# Interface mutations in a minibinder against a Bacillota DUF2190 domain-containing protein

Target sequence (possibly a single domain of the protein): MARRLVLKGSLNGTDQILREFPVGDSQNIKRGDIVVLTSNKAVIAADAAAAGTVLGVSDTDIVTTTATAADVIKVDINPASIYRAAYIGAATPAIGNKYDMGGAAYQFDADDTTGGWIQVVGNVDTAAKEADIILTNRVFGIA

Starting minibinder, 81 residues: SERERFLRRGEEALRRMQNLIDQIEDPELKAKAERLLRRIRAYLEEMDREEFIDALYMLVQMVPEGFKRSFLAIIMEFMAS

Structure prediction before any mutation:
């Protein structure tokens, strides 16, 4: 069973901020998946996210082949939101380190800090292979 | 059994995707796609069905634009049977 991101809280006590975005073609997005902004559409995150591209975590399930204007998702764009994430790899995640994405848009690779943008903030559980994280490289940031 | 059918159909899908990945000219992108395909194969072998499908869609997003339709067709054929 896929362990998608689950909201655990925030760095500053704020609530998630849900905003609606059109979805790109050829998507299979579920609640708890990380999405990025590409050509003004939300698409599943697939690799090292360039600075200023990460929208956030989808709160909506959607499947598209050829997307229409009715194909929208709600995304938590609050950069302070803390999520529980599963990880892969042999290393123990270190608090403060940024890791690249694992094999799915809801996990990070603890062995891969190259171009990392998923930052561990605490509660590392090596038995369950999960940790509390925030997302960096956000489209919408706090100044 | 359902497990044997899933594995057989999944292996066929991955074989077809490997053939397409072999045609990618950008060596860095080809290497990334092959790394992801290895993880996808591990999901298949462990019968992690949801992760397998999620990762196939991630691969579609990762490949060059000209390849996306071919990869999606493989996924749709896999899902339809």
């Amino acid at each position: 069973m896929a362990r998608r991101l689950v909201l655990k809280g925030s760095l500053n006590g704020t609530d998630q901020i849900l905003r609606e975005f059109p979805v790109g073609d050829s998507q299979n997005i579920k609640r708890g998946d990380i999405v990025v902004l590409t050509s003004n559409k939300a698409v599943i995150a697939a690799d090292a996210a360039a600075a200023g591209t990460v929208l956030g975590v989808s709160d909506t399930d959607i499947v598209t082949t050829t997307a229409t204007a009715a194909d929208v998702i709600k995304v938590d764009i609050n950069p302070a939101s803390i999520y529980r994430a599963a990880y892969i790899g042999a290393a123990t995640p270190a608090i403060g380190n940024k890791y690249d994405m694992g094999g799915a848009a809801y996990q990070f690779d603890a062995d891969d800090t190259t171009g990392g943008w998923i930052q561990v903030v605490g509660n590392v559980d090596t038995a369950a292979k999960e940790a509390d994280i925030i997302l960096t490289n956000r489209v919408f940031g706090i100044a | 059994s359902e497990r044997e059918r899933f594995l057989r159909r999944g292996e066929e899908a991955l074989r077809r995707m490997q053939n397409l990945i072999d045609q990618i000219e950008d060596p860095e992108l080809k290497a990334k796609a092959e790394r992801l395909l290895r993880r996808i194969r591990a999901y298949l072998e462990e019968m992690d069905r949801e992760e397998f499908i999620d990762a196939l869609y991630m691969l579609v997003q990762m490949v060059p634009e000209g390849f996306k339709r071919s990869f999606l067709a493989i996924i749709m054929e896999f899902m339809a049977s």

The site on the DUF2190 protein combined short strand segments (Q27, N28, V43, I44) with several loops. These loops presented a basic residue (R4), acidic residues (D47, D109, D112) and a stretch rich in glycine and alanine between M101 and Y106. Binder helix 3 supplied most of the starting contacts, while helix 2 faced the acidic residues and helix 4 reached target S26.

All structures and outcomes were predicted in silico, with binding judged from a model's scoring of the interface rather than measured. Each step mutated the template, meaning the best design up to that point, and was compared with it. Mutations always refer to the binder, and target residues are labelled as such.

## Step 1: E50A, Y57F and Q61S

All three mutations lay in helix 3. E50 had formed a salt bridge with target R4 and contacted target A2, Y57 had rested against target S26, Q27 and N28, and Q61 had hydrogen-bonded to target Q27 while touching target V43 and I44. The variant was predicted to destabilize the complex severely and was discarded. It could not be placed reliably on the target. Removing several polar groups at once may have been responsible, but their effects could not be separated.

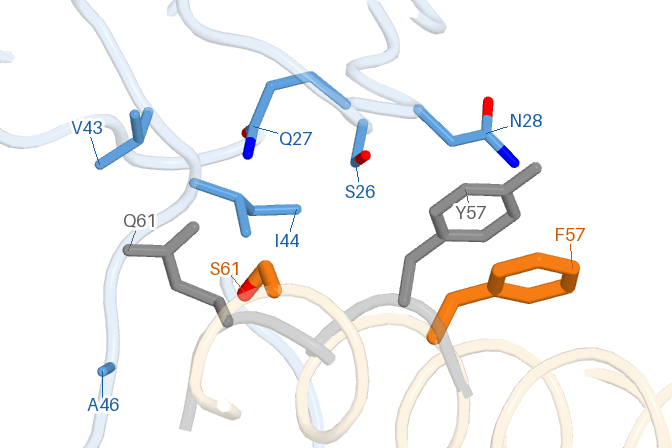
Q61S and Y57F near target S26, Q27, N28, V43 and I44, with old side chains in gray, new ones in orange and target residues in blue. Only one of the repeated predictions is pictured each time, with dashes for its possible hydrogen bonds; the text follows the consensus of the predictions, so the two can differ.

## Step 2: K32R

In helix 2, K32 had formed a salt bridge with target D47. The arginine variant underperformed in silico, leaving the template unchanged. R32 kept the bridge, but L36 lost target G103, Y43 traded its hydrogen bond to target Q107 for packing against target I88, and Q61 shifted its contacts. Since the charge was conserved, the cost may have come from these rearrangements.

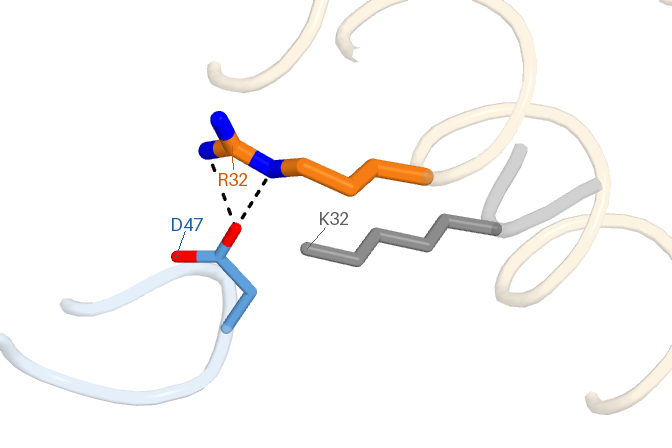
K32R beside target D47.

## Step 3: R35K, L36N and R69K

L36 in helix 2 had leaned on target G103, whereas R35 (helix 2) and R69 (helix 4) had lacked any persistent target contact. The combination was superior by the score and became the template. K35 formed salt bridges with target D47, D100 and D112, and N36 hydrogen-bonded to target D47, while K69 remained unengaged. A better polar match to the acidic loops probably explained the gain, although no mutation was tested alone.

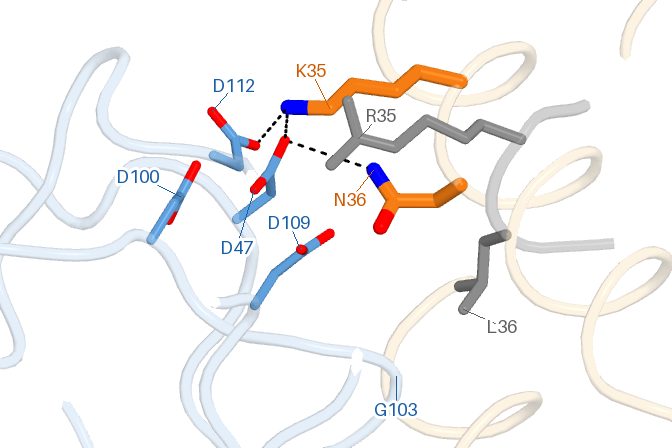
R35K and L36N with target D47, D100, G103, D109 and D112.

## Step 4: E50Q

E50 in helix 3 had lain against target A2 and paired with target R4. Replacing it with glutamine gave a far inferior score, and the template kept E50. No dependable binding geometry emerged. Glutamine is similar to glutamate in size but uncharged, so the result suggested that attraction to target R4 helped anchor the binder.

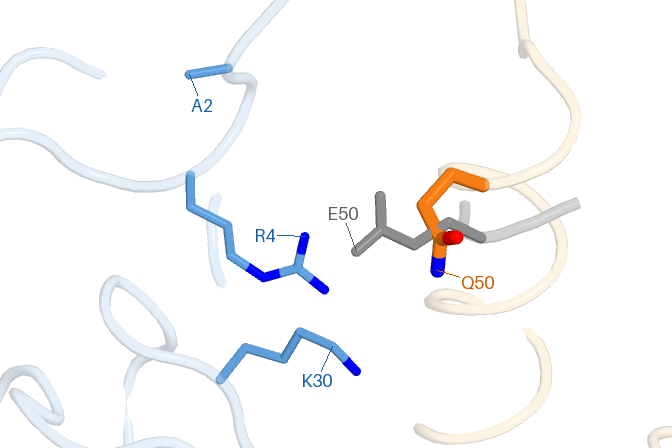
E50Q with target A2, R4 and K30.

## Step 5: K32F and L72F

K32 in helix 2 had touched target D47 and hydrogen-bonded to its backbone, and L72 in helix 4 had contacted target S26. The double mutant underperformed greatly in silico and was dropped. Its position on the target was too uncertain to assign contacts. Phenylalanine offers an aspartate neither a positive charge nor a hydrogen-bond donor, making K32F a plausible but unproven cause.

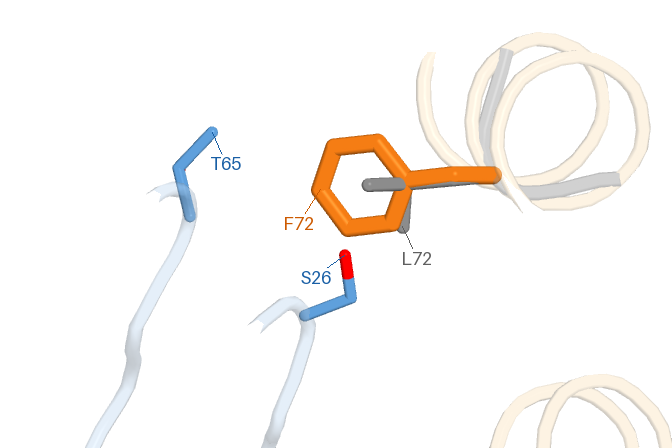
L72F near target S26 and T65.

## Step 6: Q61T

From helix 3, Q61 had hydrogen-bonded to target Q27 and the backbone of target S26, and had packed against target I44. Threonine was predicted to destabilize the complex and was not retained. T61 kept only the packing, and nearby Y57 lost contact with target S26 and Q27. The branched side chain was probably too short to reach the polar partners of glutamine.

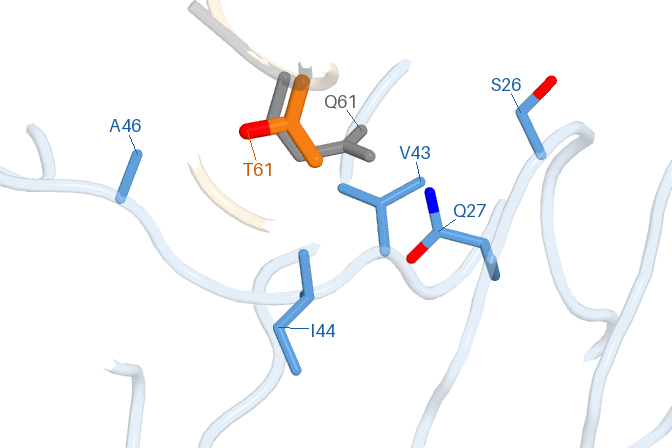
Q61T with target S26, Q27, V43, I44 and A46.

## Step 7: K32R

This helix 2 mutation was now made in a template carrying K35, N36 and K69, where K32 had touched target D47 and bonded to its backbone without a salt bridge. The variant outperformed the template in silico and replaced it. R32 kept the backbone hydrogen bond and added a salt bridge to the same aspartate, presumably because its broad guanidinium group could serve both. The contrast with step 2 showed that the value of a mutation can depend on the surrounding sequence.

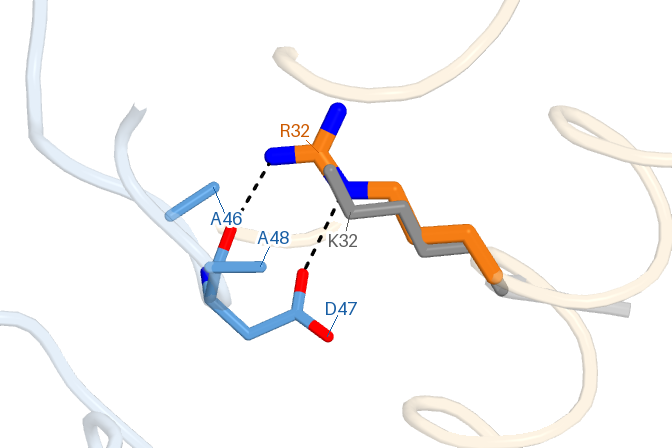
K32R with target A46, D47 and A48.

## Step 8: E51L and L72F

E51 in helix 3 had rested on target M1 and A2, and L72 in helix 4 on target S26. Together the mutations were predicted to stabilize the complex, and both were carried forward. L51 packed against target Y106, F72 spanned target S26 and T65, and Y43 moved from target I88 to target G103 and Q107. Added nonpolar contact probably helped, though the share of each mutation was unknown. The acceptance of F72 also pointed toward K32F as the liability in step 5.

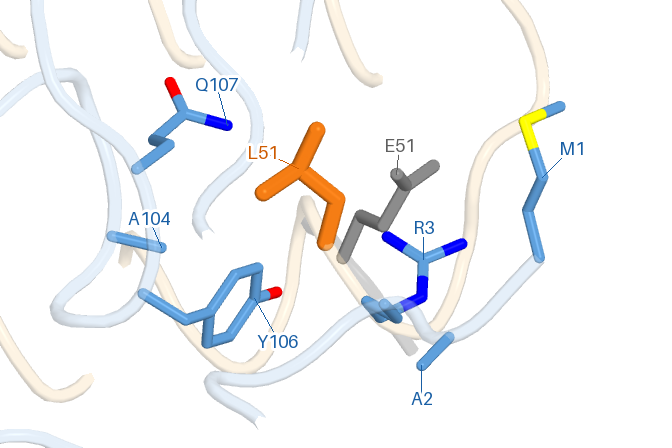
E51L with target M1, A2, R3, A104, Y106 and Q107.

## Step 9: A55S and V60M

Within helix 3, A55 had only grazed target G103, and V60 had made no consistent target contact. The pair proved superior by the score and entered the template. S55 hydrogen-bonded to the backbone of target G103, M60 reached target S26, and Q61 regained target V43. A small hydroxyl suits the exposed backbone of a glycine loop, and methionine extends farther than valine, so either or both could have contributed.

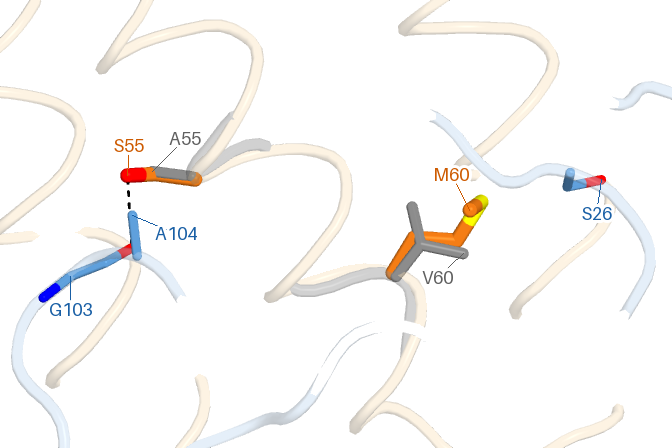
A55S and V60M with target S26, G103 and A104.

## Step 10: Q23R and I40T

Neither Q23 in helix 1 nor I40 in helix 2 had engaged the target steadily. The variant performed about as well as the template in silico and was not adopted. R23 and T40 likewise stayed out of the interface, which probably explained the neutral result. A new contact between R39 and target I88 brought no evident benefit.

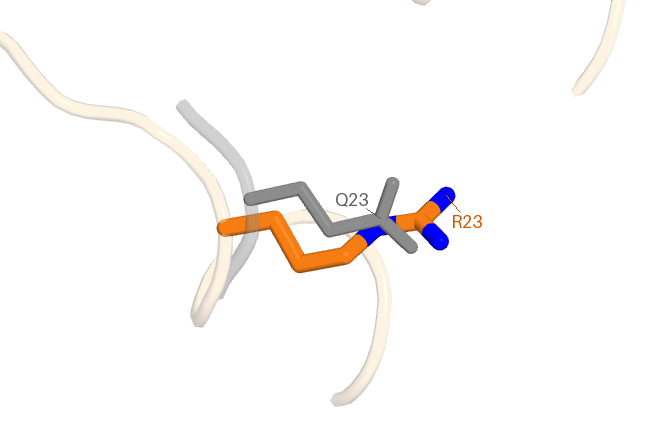
Q23R, with no target residue near enough to be drawn.

## Step 11: M62S

M62 in helix 3 had made only glancing contact with target A46 and D47. Serine left the predicted stability essentially unchanged, and the template kept methionine. S62 was equally marginal, suggesting that the interface depended little on bulk here. R39 gained bonds to target D112 and the backbone of target M101, again showing that added contacts need not improve a prediction.

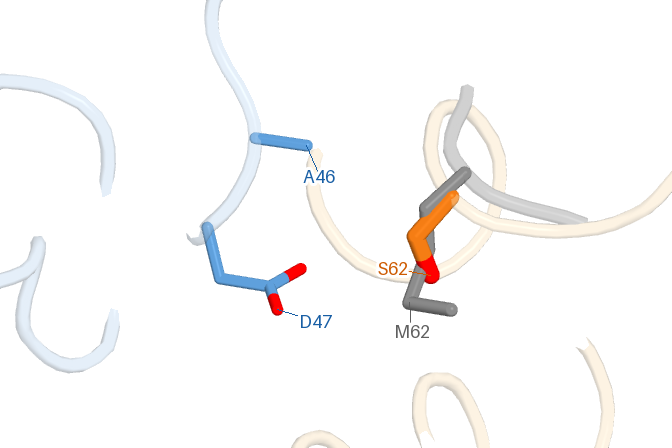
M62S near target A46 and D47.

## Step 12: Y43F, L51D and M60L

Y43 in helix 2 had packed against target G103, while L51 and M60 in helix 3 had contacted target Y106 and S26, respectively. By the score, the triple mutant was markedly inferior, and it was rejected. F43 shifted to target I88 and L60 scarcely reached target S26. D51 bridged to target R4 and hydrogen-bonded to target Y106, but E50 lost its salt bridge with target R3. Lost packing, or crowding of negative charge beside E50 and D54, may have outweighed the new bonds.

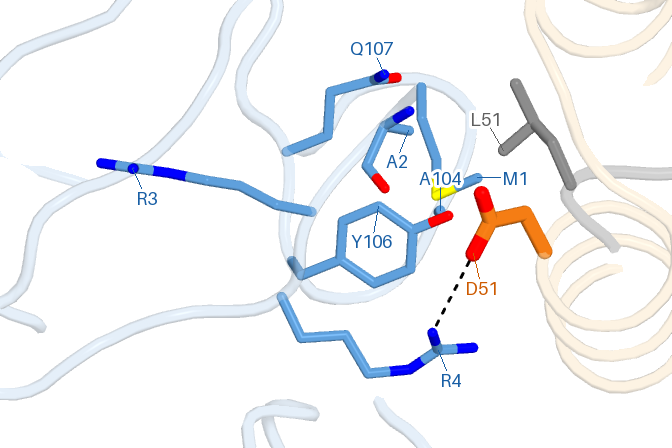
L51D with target residues including R3, R4, Y106 and Q107.

## Step 13: I40T

I40 in helix 2, which had no lasting target contact, was here mutated alone. The change was predicted neither to stabilize nor to destabilize the complex appreciably, so the template stood. T40 also found no partner on the target, consistent with step 10 and with a position contributing little to the interface.

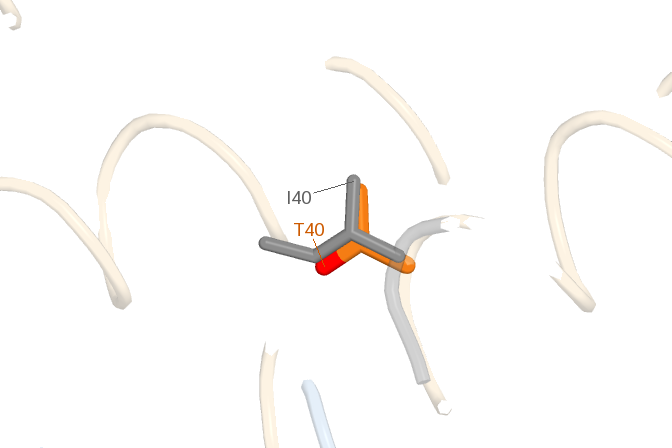
I40T, with no target residue within drawing range.

## Step 14: R39N and Q61L

R39 in helix 2 had formed a salt bridge with target D109 and lain against target G102, bonding to its backbone. Q61 in helix 3 had hydrogen-bonded to target Q27 and contacted target V43 and I44. A large destabilization was predicted, and neither mutation was kept. The model found no trustworthy arrangement of the complex. Asparagine lacks the charge and reach of arginine, and the leucine side chain cannot hydrogen-bond, so either loss could have been responsible.

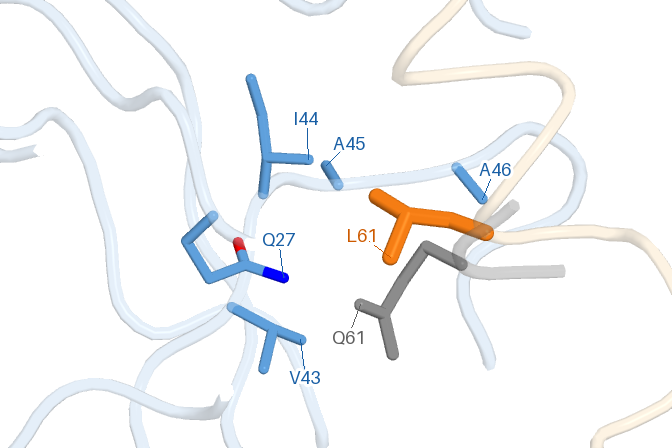
Q61L with target Q27, V43, I44, A45 and A46.

## Step 15: D54E and Q61A

In helix 3, D54 had paired with target R4 and had both packed against and hydrogen-bonded to target Y106. Q61 had engaged target Q27, V43 and I44. This variant underperformed by a wide margin in silico and was set aside. E54 kept the salt bridge and packing, but lost the hydrogen bond and approached the like charge of target D33. A61 merely brushed target I44 and A46. Repulsion from the longer acid and loss of the glutamine contacts were both plausible causes.

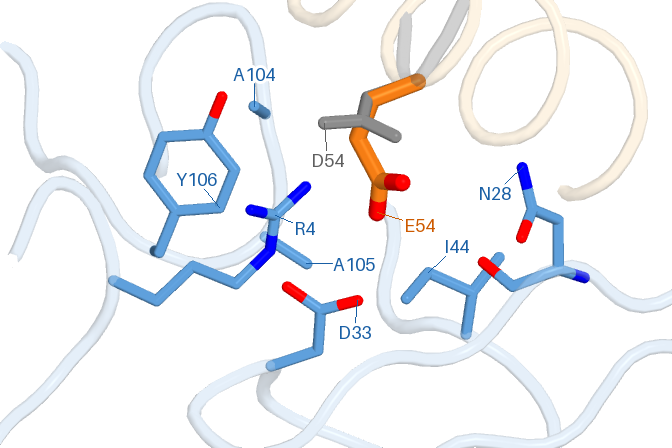
D54E with target residues including R4, N28, D33 and Y106.

## Step 16: N36S, L51K and F72S

N36 (helix 2) had hydrogen-bonded to target D47, L51 (helix 3) had touched target Y106, and F72 (helix 4) had covered target S26 and T65. The mutations were predicted to destabilize the complex strongly, and the template was retained. S36 disengaged, and R32 also lost its bonds to target D47. K51 still touched target Y106 and bonded to target Q107, while S72 bonded to target S26. These new hydrogen bonds apparently could not offset the release of the acidic loop and the loss of aromatic packing.

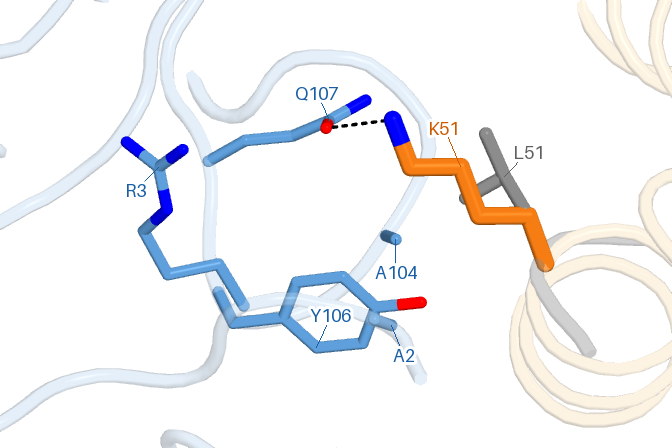
L51K with target A2, R3, A104, Y106 and Q107.

## The final design and the preferences of the site

The best design was the template from step 9, carrying R35K, L36N, R69K, K32R, E51L, L72F, A55S and V60M. It far outperformed the starting design in silico, and its interface was predicted with confidence.

Final sequence: SERERFLRRGEEALRRMQNLIDQIEDPELKARAEKNLRRIRAYLEEMDRELFIDSLYMLMQMVPEGFKKSFFAIIMEFMAS

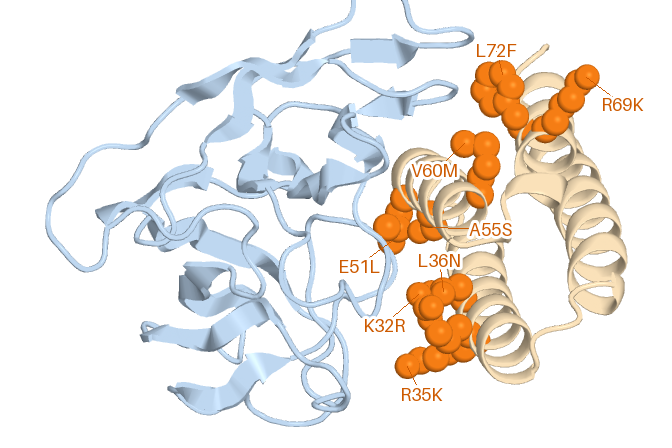
The whole final complex, with the target in pale blue, the binder in pale orange and side chains that differ from the start as orange spheres.

Along helix 2, the predictions favored positive charges and hydrogen-bond donors facing the acidic loops: R32 and N36 at target D47, K35 at target D112, and R39 at target D109. Arginine at position 32 was preferred only once the step 3 mutations were present. Near the start of helix 3, they favored acids facing target R3 and R4, supplied by D48, E50 and the short D54, with the clearest evidence for E50.

The rest of the modelled interface relied on packing and well-placed polar groups. L51 met target Y106, while Y43, M58 and the small hydroxyl of S55 met target G103. The large side chains of Y57, M60 and F72 gathered around target S26. Position 61 appeared to need a long amide that could reach target Q27, since every variant lacking Q61 underperformed, although only threonine was tested alone.

The predictions argued against neutralizing E50 or shortening Q61. Less directly, because the mutations came in groups, they disfavored an aromatic residue at position 32, shorter side chains at 36, 39 or 72, a return to charge at 51, and a longer acid at 54. The mutations tried at positions 23, 40 and 62 made little difference.